Biochemist: The target is para-aminobenzoate synthase from Cytophagales, possibly a single domain of it.

Target sequence: MLLLLDNFDSFTYNLVDYFGRLGVEVKVVRNDVPLQELQKLPVEAVVLSPGPGAPRGAGSLMEVIFHYHERVPMLGICLGHQALGEFFGAKLEKGLRPMHGKISEIICQADPIFEGLPATMPVVRYHSLVLRHVPESMIPLAHTQEGELMAFRHRELPLYALQFHPEAALTTYGLHMLQNWLRIANFTG

Starting minibinder sequence: SLIKAFIIGGLGQGESYDEIWNEYLKYARENGIPIEQLEEDRKEFDRYYPELKKEYDEYVKRRR

Co-folded model of the target and the binder:
Amino acid sequence: MLLLLDNFDSFTYNLVDYFGRLGVEVKVVRNDVPLQELQKLPVEAVVLSPGPGAPRGAGSLMEVIFHYHERVPMLGICLGHQALGEFFGAKLEKGLRPMHGKISEIICQADPIFEGLPATMPVVRYHSLVLRHVPESMIPLAHTQEGELMAFRHRELPLYALQFHPEAALTTYGLHMLQNWLRIANFTG
Amino acid sequence: SLIKAFIIGGLGQGESYDEIWNEYLKYARENGIPIEQLEEDRKEFDRYYPELKKEYDEYVKRRR
Repeated sequence: MLLLLDNFDSFTYNLVDYFGRLGVEVKVVRNDVPLQELQKLPVEAVVLSPGPGAPRGAGSLMEVIFHYHERVPMLGICLGHQALGEFFGAKLEKGLRPMHGKISEIICQADPIFEGLPATMPVVRYHSLVLRHVPESMIPLAHTQEGELMAFRHRELPLYALQFHPEAALTTYGLHMLQNWLRIANFTG
Repeated sequence: SLIKAFIIGGLGQGESYDEIWNEYLKYARENGIPIEQLEEDRKEFDRYYPELKKEYDEYVKRRR
């Protein structure tokens, strides 16, 4: 089962649709459901949705990370990127400017999540906070031209995170990134 | 719970017990959590913090 932890995100249905187009059914659970109820499900991978506010105020988000991060593959998106980074010790700080539906070009490192994609690509951003002071356990995968972190993976665990929105239509290669992540997670549905 | 989330997030950030509690107080003020609720929140914090701190410290040792 692919669990989608919904942090009350306006775009949750776009993620569900994208995974459906890749032949994968997701179980959507809101972050106001206690961790104990999630532990009753046969979870094989976790996607952490975008959402409002800061990670610590997003219901069960941090508990889900602490419980699952050593157990199953994970993908954090926007708020989920920020939450994974904070959990591993990166600092969540104000970005250079707030981004509300803006398109940025990102510069990508070689990694399986970008397999078959160009080294630079457009992404849609909806955030005012970015991660800085990345610890050694996190491997940066993409930055804006101004140097703001846009993606990372964990050094040892199958954990990926994207600060931008792969589910947005103008994130041109977003569906392909999700397909690459499903391959990394050994999760084809 | 919100209390567990603040503890976990704070431990990940290297925050002390007091720093985590103070971050929660700031959040509570910004989100309109009434003062009466804070007494229960502090009890919940004290219930969970020792266990979560222990689990987190064991996790850090495994990752070094």

Structural biologist: All the structures and outcomes here are computed predictions, not measurements made at the bench.

Biochemist: The first trial changes the binder's Gly9 to Gln and Gly10 to Trp. What happens?

Structural biologist: The variant ranks far worse than the starting design, which remains our template, the best design so far. Both glycines lie in the first helix and graze the target's Arg56, with Gly9 also near Met62. After the substitutions, the binder has no reliable placement. Crowding is plausible, though either side chain could be responsible.

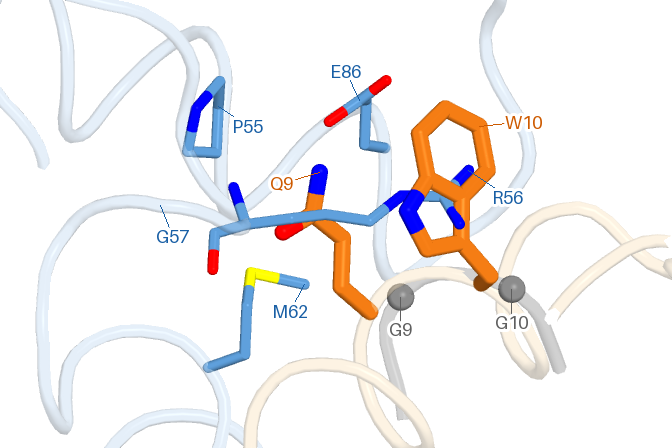
Gly9 to Gln and Gly10 to Trp are laid onto the template's pose, with old side chains gray, new ones orange and target residues, including Arg56 and Met62, blue. Throughout, dashed lines are the polar contacts of just the one model drawn; the text goes by what most predictions agree on, which may be fewer bonds.

Biochemist: What about Leu52 to Phe, in the binder's third helix?

Structural biologist: That ranks worse. Either side chain rests against the target's Phe66. The binder's Lys4 gains a salt bridge to Glu63 and its Ala5 meets Arg56, but its Tyr59 loses the target's Phe87. The larger ring may disturb the neighboring aromatic packing.

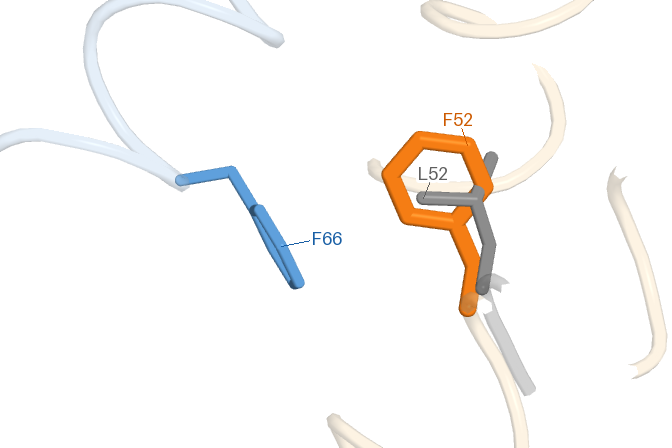
Leu52 to Phe is shown beside the target's Phe66.

Biochemist: And Gln37 to Asn in the same helix?

Structural biologist: It is predicted to be harmless, ranking about level with the template, which we keep. Neither amide makes a lasting contact with the target, so shortening the side chain probably matters little.

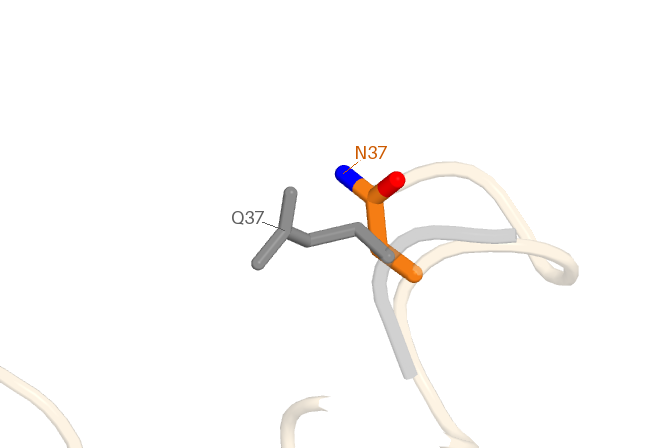
Gln37 to Asn is shown with no target residue close enough to draw.

Biochemist: How do Gly9 to Glu and Glu55 to Asp fare together?

Structural biologist: They rank far worse. In the template, Gly9 skims the target's Arg56 and Met62, while Glu55, in the third helix, lies against Phe66. The variant has no dependable pose. A carboxylate squeezed beside Met62 could be costly, but this pair doesn't separate the two effects.

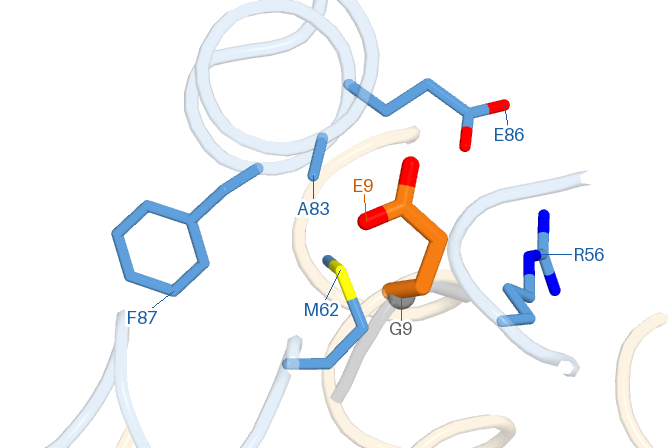
Gly9 to Glu is laid onto the template's pose near the target's Arg56, Met62 and Glu86.

Biochemist: Suppose the binder's Gln13 goes to Lys.

Structural biologist: That is predicted to be very harmful. Gln13, at the end of the first helix, hydrogen-bonds to the backbone of the target's Glu86 and Ala90. With lysine, no convincing complex emerges. An amide can both donate and accept hydrogen bonds, whereas lysine only donates, so the backbone pairing probably fails.

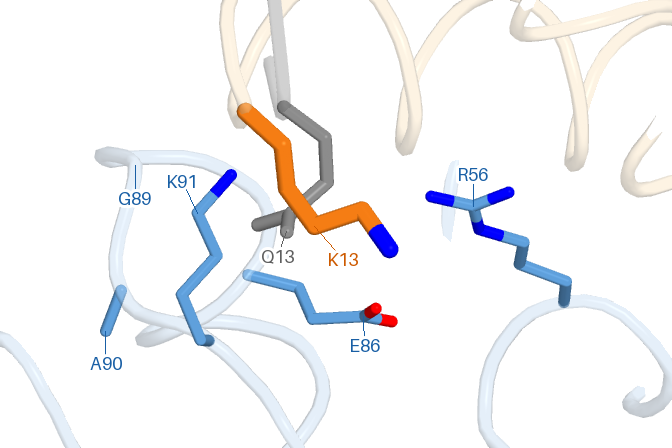
Gln13 to Lys is shown near the target's Glu86, Ala90 and Lys91.

Biochemist: The next trial pairs Phe45 to Leu with Arg64 to Gln. How does it rank?

Structural biologist: It ranks better and becomes the template. Neither binder position, 45 in the third helix or 64 at the tail, steadily touches the target before or after. Elsewhere, Lys4 gains a salt bridge to the target's Glu63, Ala5 meets Arg56 and Gln13 settles against Glu86, while Leu2 leaves Gly57. Any effect seems indirect, and neither substitution can be credited alone.

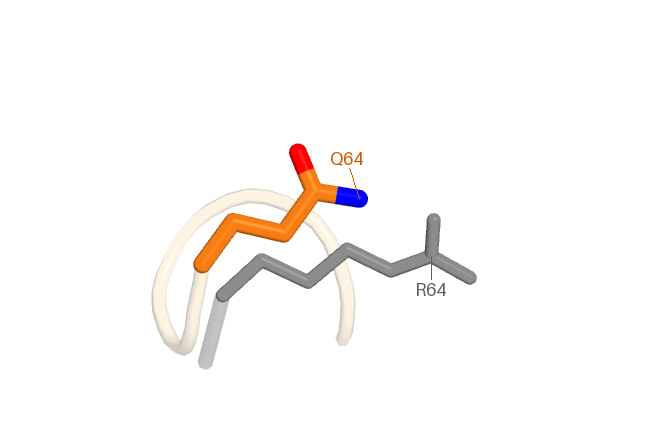
Arg64 to Gln is shown with no target residue within drawing range.

Biochemist: What comes of Ala5 to Gln with Ile8 to Phe, both in the binder's first helix?

Structural biologist: The pair is predicted to be very harmful. Ala5 sits against the target's Arg56 and Met62. Glutamine instead reaches Gly59, Ser60, Met62 and Glu63, hydrogen-bonding to the last two. Ile8 nestles among Met62, Glu63, Phe66 and Phe87, but phenylalanine misses Phe87.

Although the binder's Leu2 regains Gly57 and Tyr59 hydrogen-bonds to His69, Ser1 and Lys4 lose contacts with Glu63, and Tyr56 leaves Phe66. The added bulk may shift the helix, at a cost the new hydrogen bonds don't repay.

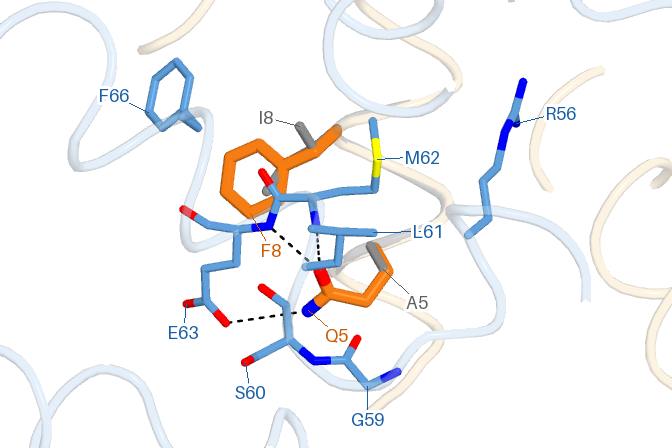
Ala5 to Gln and Ile8 to Phe are shown near the target's Met62, Glu63 and Phe66.

Biochemist: What does Gly10 to Asp do?

Structural biologist: It ranks far worse. Gly10 just brushes the target's Arg56, so an acid might seem a natural partner, yet the binder loses any well-defined placement. Together with the earlier tryptophan variant, this suggests the position needs glycine's small size or backbone freedom.

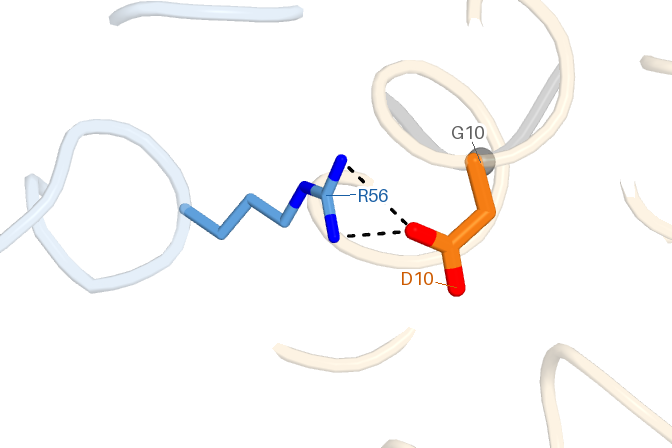
Gly10 to Asp is shown beside the target's Arg56.

Biochemist: And Gln13 to Tyr?

Structural biologist: This too is predicted to be very harmful. In the current template, Gln13 hydrogen-bonds to the target's Lys91 as well as the Glu86 and Ala90 backbone. Tyrosine yields no trustworthy pose. Like lysine, it presumably cannot reproduce the amide's reach and bonding geometry.

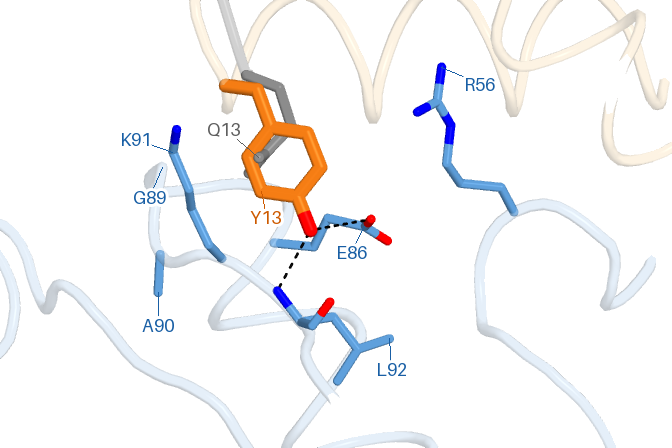
Gln13 to Tyr is shown near the target's Glu86, Ala90 and Lys91.

Biochemist: Where does Ala5 to Trp land?

Structural biologist: It ranks far worse than the template. Alanine's methyl group already meets the target's Arg56 and Met62, and with an indole there the predicted placement becomes unreliable. The likely trouble is lack of room.

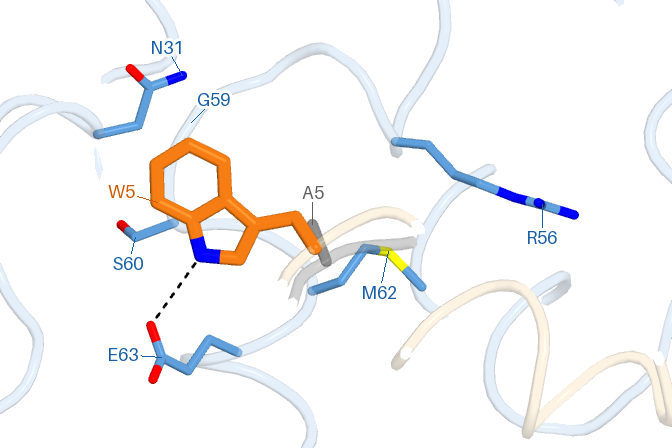
Ala5 to Trp is shown near the target's Arg56, Gly59 and Met62.

Biochemist: Now take Glu15 to Leu together with Glu55 to Asp.

Structural biologist: That combination ranks far worse. Glu15, in a binder loop, forms a salt bridge with the target's Arg56, while leucine makes no stable contact. Asp55 still touches Phe66, as Glu55 does. The binder's Glu23 picks up a bridge to Arg56, and Gln13 loses its packing against Glu86. I suspect the missing Glu15 charge, though the aspartate may contribute.

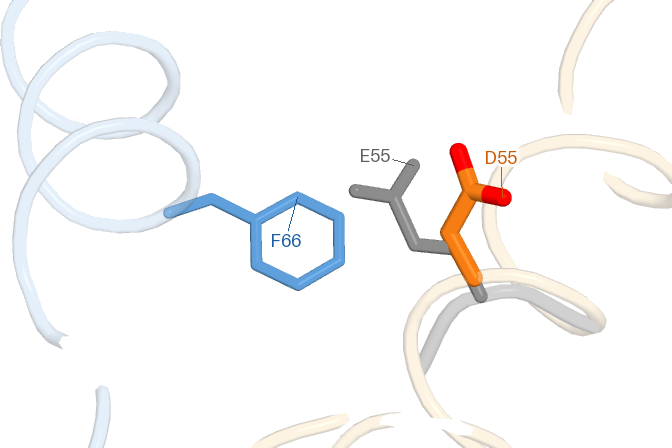
Glu55 to Asp is shown beside the target's Phe66.

Biochemist: What is the prediction for Ala5 to Gly?

Structural biologist: It is predicted to be helpful, and the variant becomes the template. Without the methyl group, position 5 only grazes the target's Arg56 and Met62. The binder's Leu2 returns to Gly57, and Tyr59 gains contact with Phe66 and a hydrogen bond to His69. Ser1 gives up its backbone hydrogen bond to Glu63, and Gln13 its packing against Glu86.

Glycine usually destabilizes a helix, but here it may let the helix sit closer to the target. That would also fit the glutamine and tryptophan results.

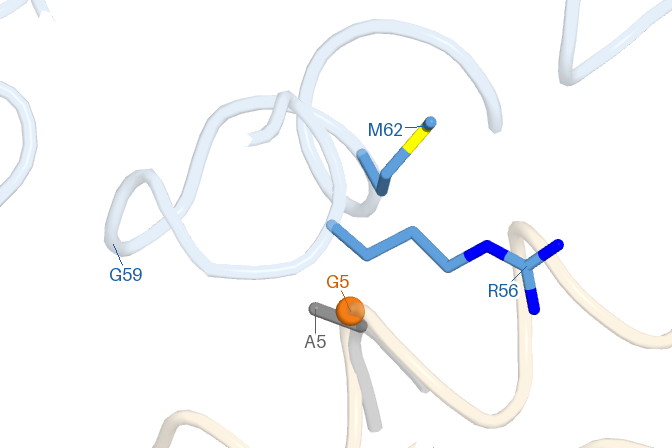
Ala5 to Gly is shown near the target's Arg56, Gly59 and Met62.

Biochemist: How about Ile8 to Phe with Tyr59 to Met?

Structural biologist: Together they rank far worse. Phe8 again misses the target's Phe87. Tyr59, in the third helix, spans Phe66, His69, Glu70 and Phe87, whereas methionine loses Glu70 and the hydrogen bond to His69. The binder's Tyr56 reaches Phe87 and Arg63 leans on Glu70, but Lys4 loses packing against Glu63. Both substitutions may loosen the fit around the target's aromatic patch, and I can't divide the blame.

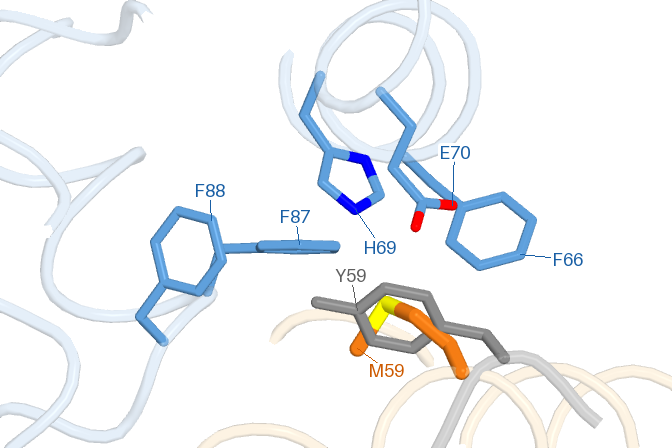
Tyr59 to Met is shown near the target's Phe66, His69, Glu70 and Phe87.

Biochemist: What follows from Gly5 to Ala and Gly9 to Val?

Structural biologist: The variant ranks worse. Light touches become firmer ones, with Ala5 against the target's Arg56 and Met62, and Val9 against those and Glu86. The binder's Ser1 regains its hydrogen bond to Glu63 and Leu52 meets Phe66, but Leu2 and Tyr27 leave Gly57, and Tyr59 leaves Phe66. The side chains may prop the helix away. Since Ala5 alone already ranks below glycine, valine's share is unclear.

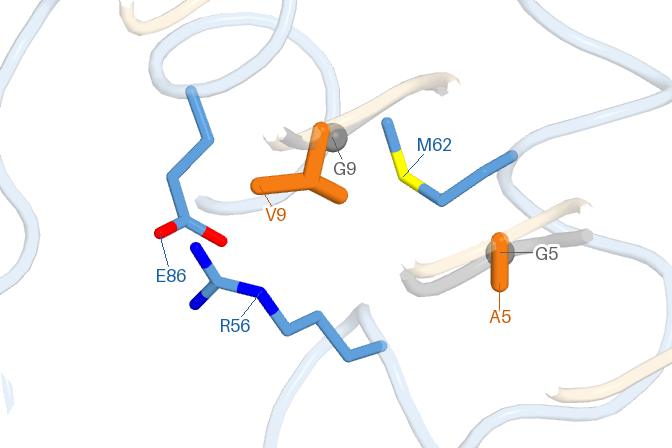
Gly5 to Ala and Gly9 to Val are shown near the target's Arg56, Met62 and Glu86.

Biochemist: And Ser1 to Met, at the binder's amino terminus?

Structural biologist: It is predicted to be harmless, with no clear gain, so the template stays. Serine faintly contacts the target's Gly59 and Glu63, and methionine just reaches Asp32 and Gly59. Neither seems to anchor anything.

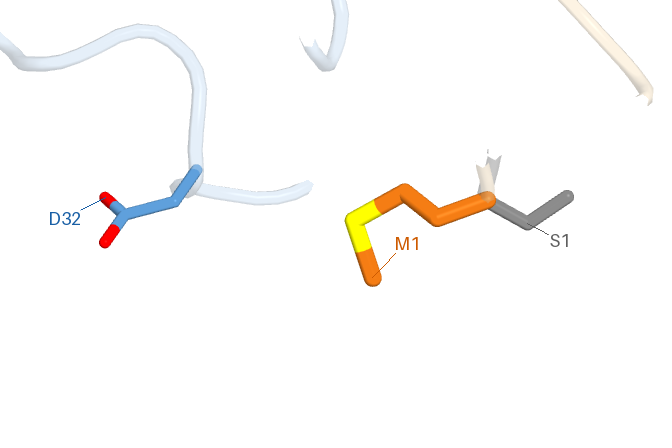
Ser1 to Met is shown near the target's Asp32.

Biochemist: Which design is best overall?

Structural biologist: The one carrying Ala5 to Gly, Phe45 to Leu and Arg64 to Gln. It ranks far better than the start, and its interface is predicted with confidence.

Final sequence: SLIKGFIIGGLGQGESYDEIWNEYLKYARENGIPIEQLEEDRKELDRYYPELKKEYDEYVKRRQ

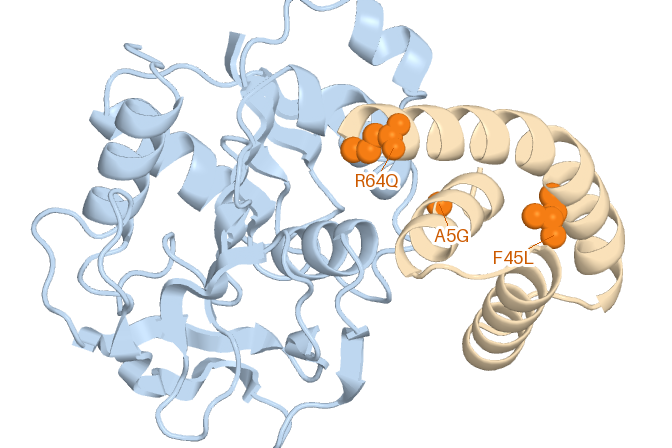
The final complex shows the target in pale blue, the binder in pale orange and side chains that differ from the start as orange spheres.

Biochemist: So what does this target want from a binder?

Structural biologist: The predictions favor a first helix that is nearly bare where it faces the target's Arg56 and Met62, with glycine at binder positions 5 and 10 and, less certainly, 9. Beside these, a branched hydrophobic residue, Ile8, fits among Met62, Phe66 and Phe87. The binder's Tyr56 and Tyr59 cover that aromatic patch, with Tyr59 also hydrogen-bonding to His69, while Leu2 and Tyr27 rest on Gly57.

Position 13 appears to need glutamine's amide for the target's Glu86 and Ala90 backbone and for Lys91. Complementary charges line the edges, pairing the binder's Lys4 with Glu63, Glu15 with Arg56 and Arg62 with Glu70. Binder positions 1 and 37 tolerate the substitutions tried.

The predictions argue against bulk at position 5, a side chain at 10, lysine or tyrosine at 13, and phenylalanine at 52. On evidence from paired substitutions only, they also disfavor long side chains at 9, a ring at 8, and giving up Glu15 or Tyr59.